Design review of a minibinder against a metallo-beta-lactamase domain-containing protein

The starting design is a 76-residue minibinder that meets its target, a metallo-beta-lactamase domain-containing protein, with four strands, their adjoining loops and a helix.

Target sequence: MPELVVDARPGVSFDINDMKITAAEARHSDPSAVGFRFEVEDVGDIAYTSDTEYYQGVGRPYKDVRLLLLCAMRPAGSPWKGHMTSEDAVKIVNEVNPEMVVLTHFGMKMIFKGPAGEAKFIQQQTGVPTIAAKDGMRLNIGEKIEVQTHKRETRGLDSFLRST

Starting binder sequence: MSLILYDKLAFIPFEEDGDPVYIFGIRKADDPKDIKFLASARRTKNGNLILTIYTEKEKEELYKKYEELIEKAKKQ

Here is the predicted structure of the unmutated complex.
Amino acid sequence: MPELVVDARPGVSFDINDMKITAAEARHSDPSAVGFRFEVEDVGDIAYTSDTEYYQGVGRPYKDVRLLLLCAMRPAGSPWKGHMTSEDAVKIVNEVNPEMVVLTHFGMKMIFKGPAGEAKFIQQQTGVPTIAAKDGMRLNIGEKIEVQTHKRETRGLDSFLRST
Amino acid sequence: MSLILYDKLAFIPFEEDGDPVYIFGIRKADDPKDIKFLASARRTKNGNLILTIYTEKEKEELYKKYEELIEKAKKQ
């Protein structure tokens, strides 16, 4: 299977086609965890935090990205060491100042409590549009970031699997 | 040289209807079966990026399909 695999330590940057990618520190019980900032030509910056707990400065590598993909395992009021709550997410969103936030990588308590409500909480506290990832969700990123309804299934991976 | 083996960023480049597509995943160690898909991105002709962000359920479904494809390729 042809694929490009990059061994990225926090602070290291590399280029892939029209993107510059920088690895960023994450603090998680699994010490291998690492986040990424993607600088996409003509589109802007997109960040993925990976699993991390909150700590002062955690958002610094991601400052001013257009889109923040935020791993939010725990709902507000349900802290767990090594994981970010919705309350911690408010702090990171304010530090990063993105155009939009998408919450992903939910734990069972977040799923049970309802991640859409936690996204609404974060949006109310920060003023930044915040949504929870759902099946079939796509973002069209151009002059604006628009949420789209997809016909069926995720297009990228399914297309890849069909072509092989 | 780090004593910690960090997760790796995996890219699977391909094309859909003339548009470049990238599938991103987080890969553990040197096992190509141990990959967690994050998202796919399609660069459209007008210069926009269409990003599909997988839910945990979708990641599991896609991994099963990926695993089947790898097993099929080994037998051929």
């Amino acid at each position: 299977m042809p694929e490009l695999v990059v061994d990225a330590r926090p602070g290291v940057s590399f280029d892939i086609n029209d993107m510059k990618i920088t690895a960023a520190e994450a603090r998680h019980s699994d010490p291998s965890a690492v986040g990424f900032r993607f600088e996409v030509e003509d589109v802007g910056d997109i960040a993925y935090t990976s699993d991390t707990e909150y700590y002062q400065g955690v958002g610094r590598p991601y400052k001013d990205v257009r889109l923040l993909l935020l791993c939010a395992m725990r709902p507000a009021g349900s802290p767990w060491k090594g994981h970010m709550t919705s309350e911690d997410a408010v702090k990171i969103v304010n530090e990063v100042n993105p155009e939009m936030v998408v919450l992903t990588h939910f734990g069972m308590k977040m799923i049970f409590k309802g991640p859409a409500g936690e996204a609404k909480f974060i949006q109310q506290q920060t003023g930044v549009p915040t949504i929870a990832a759902k099946d079939g969700m796509r973002l069209n990123i151009g002059e604006k970031i628009e949420v789209q309804t997809h016909k069926r299934e995720t297009r990228g991976l399914d297309s890849f699997l069909r072509s092989t | 040289m780090s004593l910690i083996l960090y997760d790796k960023l995996a890219f699977i480049p391909f094309e859909e209807d003339g548009d470049p597509v990238y599938i991103f995943g987080i890969r553990k160690a040197d096992d190509p079966k141990d990959i967690k898909f994050l998202a796919s991105a399609r660069r459209t002709k007008n210069g926009n990026l269409i990003l599909t962000i997988y839910t945990e359920k979708e990641k599991e479904e896609l991994y099963k399909k990926y695993e089947e494809l790898i097993e099929k390729a080994k037998k051929q």

The binder's first strand makes backbone hydrogen bonds to target L4 and V6, and its fourth to target L139 and I141. Binder L9, F11 and F24 cover a hydrophobic patch that includes target I16, M19, I21, F36 and F38, while binder L49 and L51 lie against target V43 and L139, respectively. Binder Y6, D7 and K28 gather at the target loop around S32, and the target helix from G156 to L161 rests against the binder's strands and helix.

All structures here are computer models, and all effects on binding are predicted from them, not measured. Each variant is compared with the parent sequence, meaning the best design up to that point, and swaps always refer to the binder.

Y6Q/D7W leaves predicted affinity about the same, and the parent sequence stays. Glutamine gives up the tyrosine's contacts with target R9, P10 and S32. Tryptophan loses the aspartate's hydrogen bonds to target S32, but removes a negative charge near target D30 and lies against P31, S32 and V34 there. Gains and losses may cancel in the shifted pose.

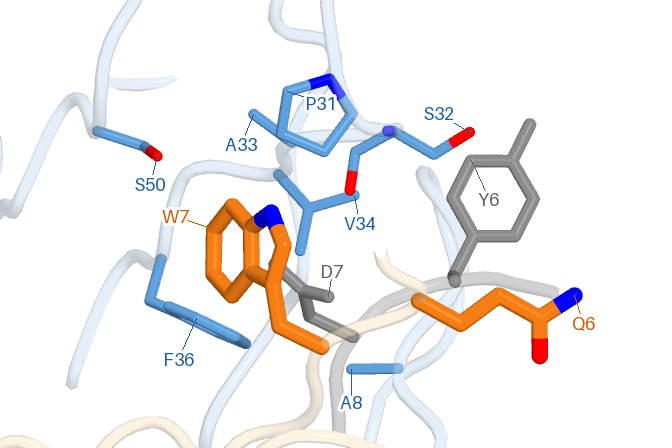
D7W and Y6Q near target P31, S32 and V34, with old side chains in gray, new ones in orange and target residues in blue. Here and below, any dashes link polar atoms that lie close in one sampled model; the text follows the consensus of the predictions, so the two can differ.

I12V/V21I/K28I/L49E scores far below the parent sequence and is dropped. The binder shifts, and position 28 loses its salt bridge to target D30 and hydrogen bond to target S32. Binder E49 keeps the backbone bond to target I141 but sets a carboxylate against nonpolar target V43. Either change could be costly.

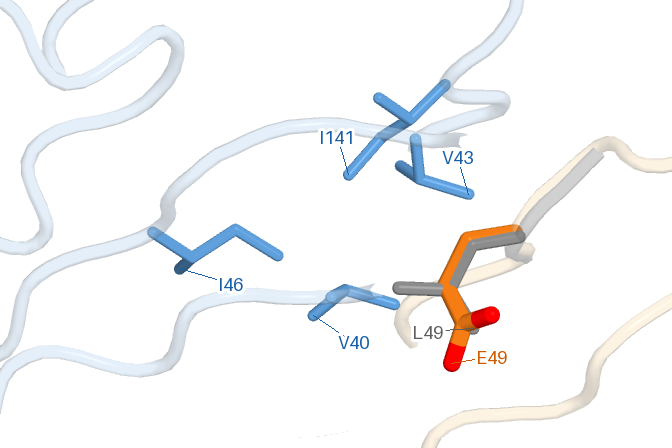
L49E beside target V40, V43, I46 and I141.

With F24M/L51D, predicted affinity is much lower. The variant cannot be placed reliably, so only the old contacts offer clues: binder F24 covers target M19 and F38, and binder L51 meets target L69, L139 and I141. Aspartate probably suits that oily setting poorly, though losing the aromatic ring may also matter.

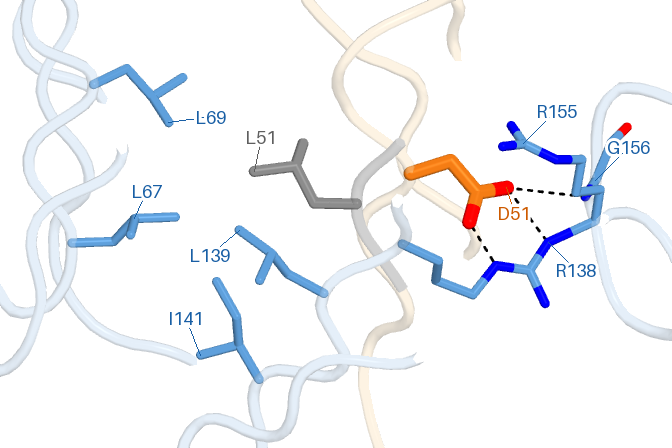
L51D with target L69, L139 and I141.

F11V/T44L outperforms the parent sequence in silico and takes its place. Valine keeps the backbone bond to target L4 and the contact with target I16, while giving up target F14 and I21. Position 44 has no lasting target contact before or after. The contacts do not explain the gain, although valine's preference for strands may help.

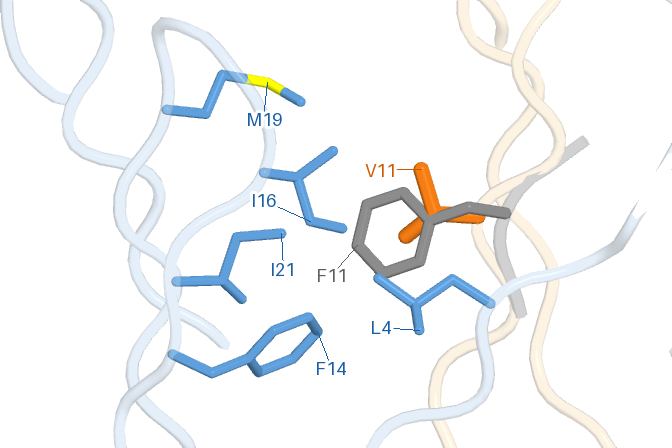
F11V among target L4, F14, I16 and I21.

Predicted affinity increases greatly with A10N/E16V/P20I/S40V, and all four swaps join the parent sequence. Asparagine hydrogen-bonds to target E3, which alanine only leaned on. In a shifted pose, previously unengaged positions find partners: binder V16 meets target L161, I20 meets target N17, and V40 meets target F160. Nonpolar cover for the target helix and removal of a strand proline are both plausible benefits, but no swap can be credited alone.

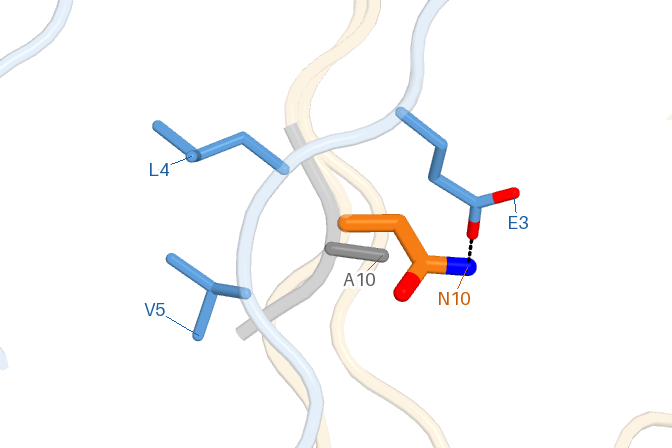
A10N alongside target E3, L4 and V5.

P13G/F24Y/I50Y/K74L is predicted to diminish binding sharply and is not kept. The binder adopts a different pose, in which Y50 reaches target R138 and Q148 as well as N140. Position 13, however, lets go of target I16, and position 24 of target M19 and F38. The added hydroxyl at 24 may be unwelcome on that hydrophobic patch.

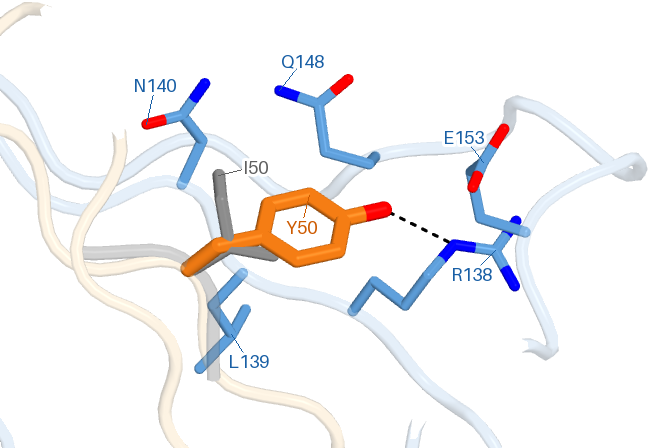
I50Y near target R138, N140 and Q148.

F24L/L44I/L49N/E68R underperforms by a wide margin in silico. Leucine at 24 only grazes target F38, and asparagine at 49 retains the backbone bond to target I141 without the leucine's packing there. Positions 44 and 68 lose target S163 and L157, respectively. Thinner hydrophobic coverage is a likely cause.

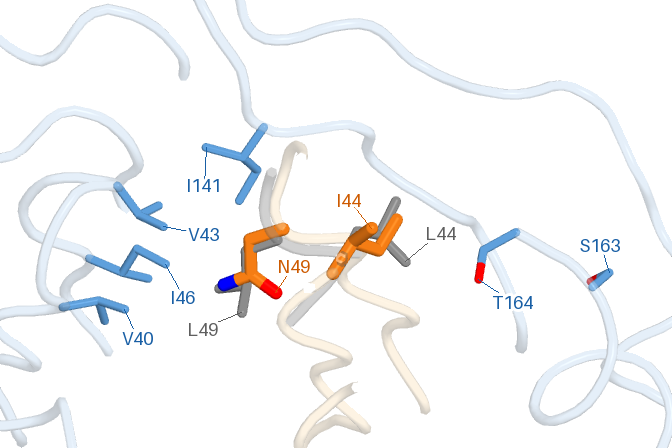
L49N and L44I with target V43, I141 and S163.

For Y6L/K36Q/Y54L/K65R, predicted affinity is lower, so the parent sequence stands. Binder L6 gains target V34 but misses target A8 and P10. Binder L54 cannot supply the tyrosine's hydrogen bond to the backbone of target L157, and position 65 moves its salt bridge from target D135 to D158. The leucines may lack the reach of the tyrosines.

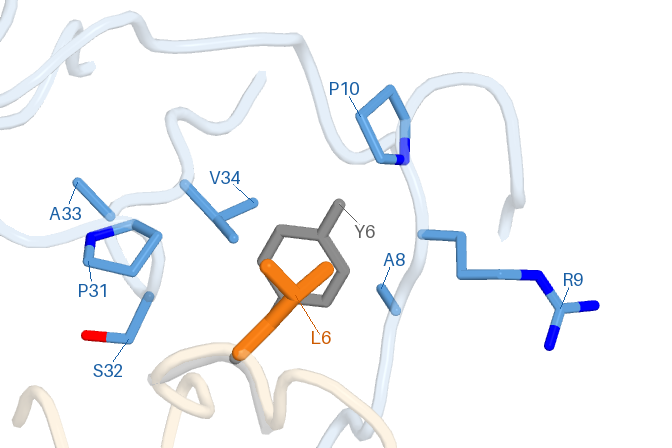
Y6L among target A8, R9, P10, S32 and V34.

N10A/V11F/V40S/L44T, which restores four starting residues, scores far below the parent sequence. The hydrogen bond to target E3 disappears, as do the contacts of position 40 with target F160 and position 44 with target S163. Phenylalanine at 11 adds packing against target E3 and L4, apparently too little to compensate. This supports the four parent residues as a group.

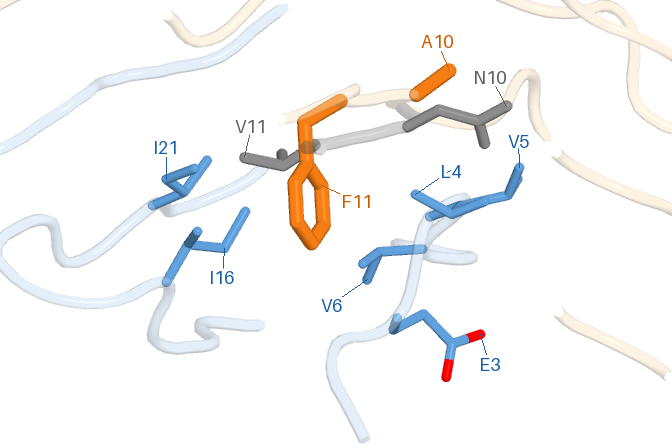
V11F and N10A beside target E3, L4 and I16.

Predicted affinity decreases steeply with Y6R/L9N/P13V/V40G. As the binder shifts, position 6 leaves the target loops, position 9 loses target I21, F36 and F38, and position 40 loses target F160. Valine at 13 still meets target I16. A polar residue at 9 and no side chain at 40 probably leave nonpolar surface uncovered.

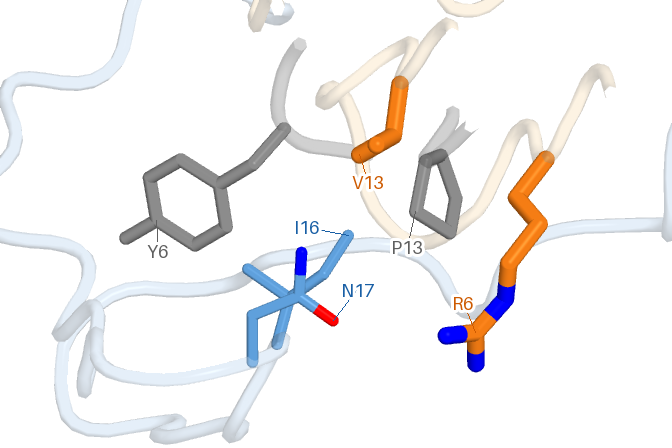
Y6R and P13V with target I16 and N17, the old binder overlaid on the new pose.

N10G/I20P is predicted to diminish binding and is set aside. Glycine loses the hydrogen bond to target E3, and proline loses the isoleucine's contact with target N17. Both residues also tend to destabilize strands, so the cost may come from the backbone as well as the missing contacts.

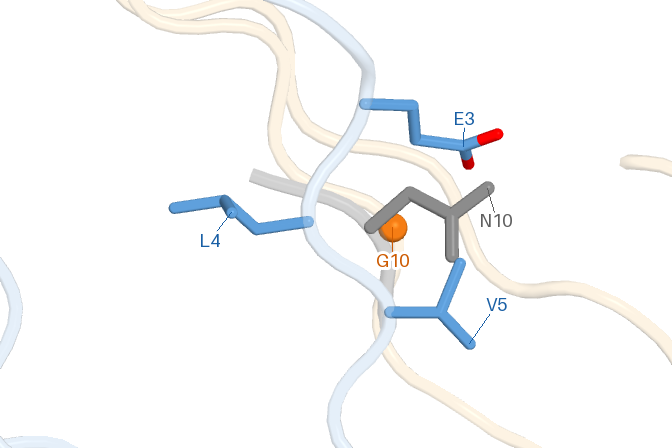
N10G next to target E3, L4 and V5.

D7K/F24Q/K28E/L51N has much lower predicted affinity, and its placement is too uncertain to read contacts from. The swaps reverse both charges that engage the target loop at S32, turning the salt-bridge partner of target D30 into an acid. They also make the partners of target M19, F38 and L139 polar. Any of these could contribute.

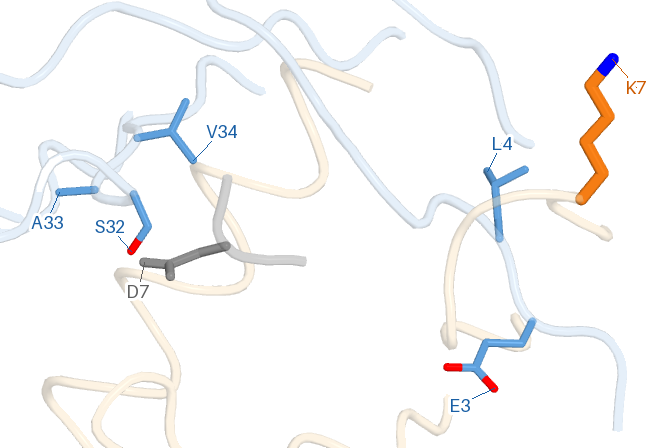
D7K with target S32, A33 and V34, the variant overlaid on the parent's pose.

L9R/K28L/L51Y/E56Q underperforms heavily in silico. In a shifted pose, arginine loses the leucine's hold on target I21, F36 and F38, a surface presumably ill suited to charge, and position 28 loses its salt bridge to target D30. New contacts from binder Y51 to target I46 and from Q56 to target H105 apparently cannot make up the difference.

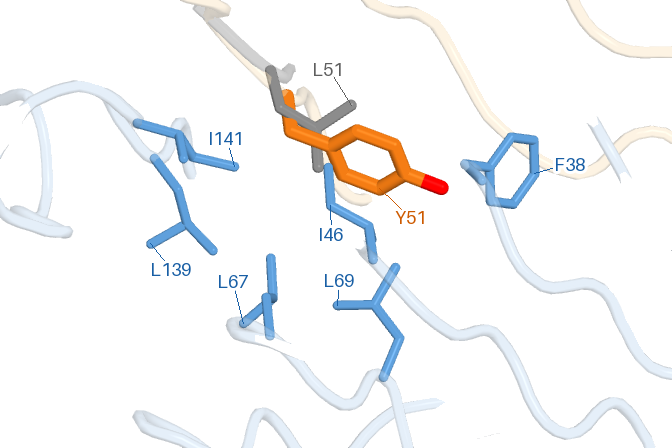
L51Y among target I46, L69, L139 and I141.

L9Y/L51I scores far below the parent sequence. Tyrosine keeps target F36 but trades target I21 and F38 for V34, Y48 and a hydrogen bond to S50. Isoleucine keeps the backbone bond to target L139, while its packing moves to target I46 and I141. The binder shifts too, suggesting that shape matters along with hydrophobicity at one or both positions.

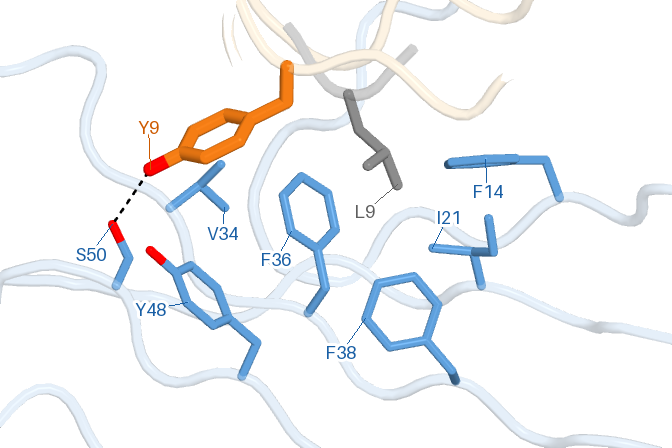
L9Y with target I21, V34, F36, F38, Y48 and S50.

With D7A/Y66D, predicted affinity decreases sharply. Alanine makes backbone bonds to target A8 and S32 but lacks the aspartate's side-chain hydrogen bond to the serine. Binder D66 gains a salt bridge to target R162. The accompanying shift pulls binder L9 off target F38 and binder F14 off target M1 and F160, which may outweigh the new bonds.

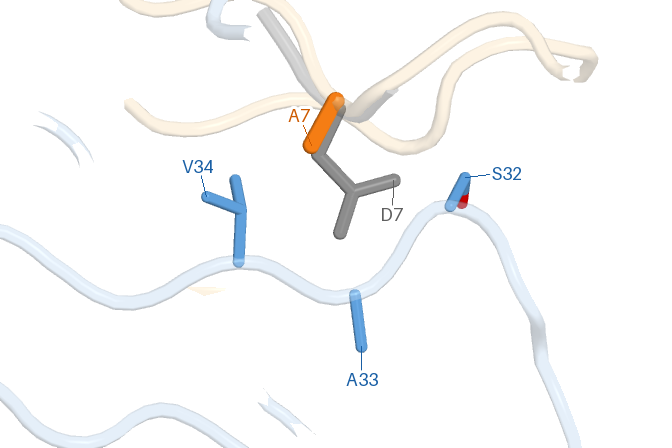
D7A beside target S32, A33 and V34.

Y6R/N10G/V11N/Y54F is predicted to diminish binding greatly. The binder slides, so that R6 takes over the backbone bond to target L4 from position 11. Glycine loses the hydrogen bond to target E3, and phenylalanine still touches target L157 but has no hydroxyl to bond with its backbone. Disturbed pairing of the first strand is a plausible cause.

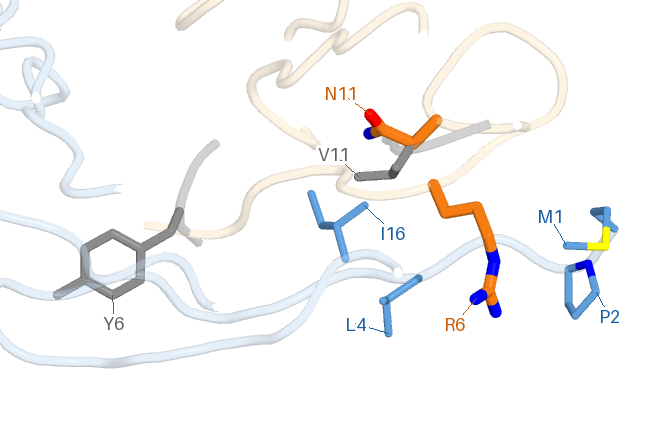
Y6R and V11N with target M1, L4 and I16, the old binder overlaid on the new pose.

Predicted affinity is far lower for L5K/D7M/V11T/L49N. Backbone pairing rearranges: binder K5 bonds to target A8, M7 leaves target S32 for V6, and T11 loses target L4 while gaining a hydrogen bond to target N17. Position 49 again loses its packing against target I141. The new polar contacts seem a poor substitute for the parent's arrangement.

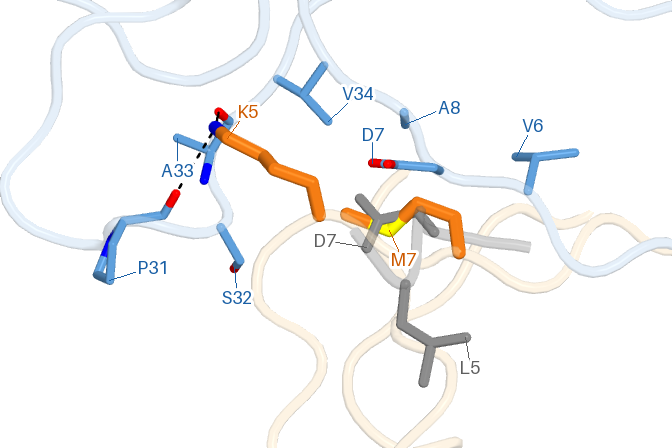
D7M and L5K with target V6, A8, P31 and S32, the old binder overlaid on the new pose.

F14Y/R27E/I50L/Y54N strongly underperforms in silico. Position 14 exchanges target M1 and F160 for L161, and the short asparagine at 54 only brushes target G136 and L157, losing the tyrosine's hydrogen bond. Although binder L50 adds target R138 and F160, the fit around the target helix may suffer overall.

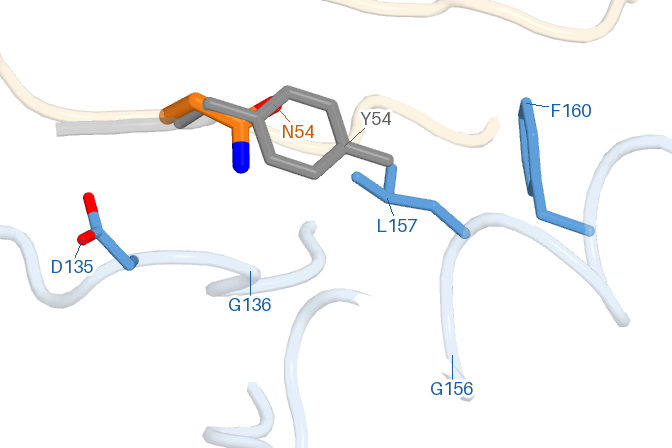
Y54N near target D135, G136 and L157.

N48W/K74F scores far below the parent sequence and yields no dependable arrangement of the complex. Binder N48 had hydrogen-bonded to target N140 and nestled against target I141 and G142, where tryptophan may be too bulky. Binder K74 had no stable partner on the target, so an effect there could be indirect.

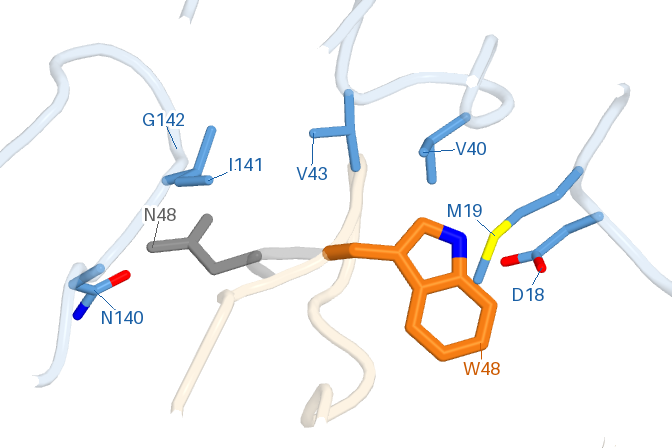
N48W with target N140, I141 and G142, the variant overlaid on the parent's pose.

The best design overall carries A10N/F11V/E16V/P20I/S40V/T44L. Its predicted affinity is much higher than the starting design's, and its interface is modelled with confidence.

Final binder sequence: MSLILYDKLNVIPFEVDGDIVYIFGIRKADDPKDIKFLAVARRLKNGNLILTIYTEKEKEELYKKYEELIEKAKKQ

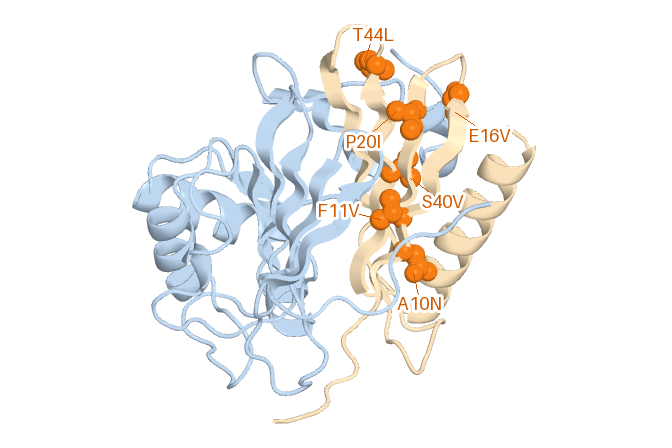
The whole final complex, with the target in pale blue, the binder in pale orange and side chains that differ from the start as orange spheres.

The predictions favor a binder that pairs its backbone with target L4 on one side and target G136, M137, L139 and I141 on the other, with well-fitted nonpolar side chains between. That means leucine at 9 and phenylalanine at 24 over target M19, I21, F36 and F38, and leucines at 49 and 51 against target V43, L139 and I141. They also favor strand-friendly binder V11 and I20, binder L44 beside target S163, and hydrophobic cover for target F160 and L161 from binder F14, V16 and V40.

Around that core, the preferred binder residues have specific partners: Y6 lies on target A8 to P10, D7 bonds to target S32, K28 to target D30, N10 to target E3, N48 to target N140, and Y54 to the backbone of target L157. Because every variant combines swaps, these individual preferences remain inferences. On that evidence, the predictions favor avoiding polar or charged residues at binder positions 9, 24, 49 and 51, treating even conservative reshaping there with caution, keeping new glycines and prolines out of the strands, and declining extra contacts that come at the expense of hydrophobic packing.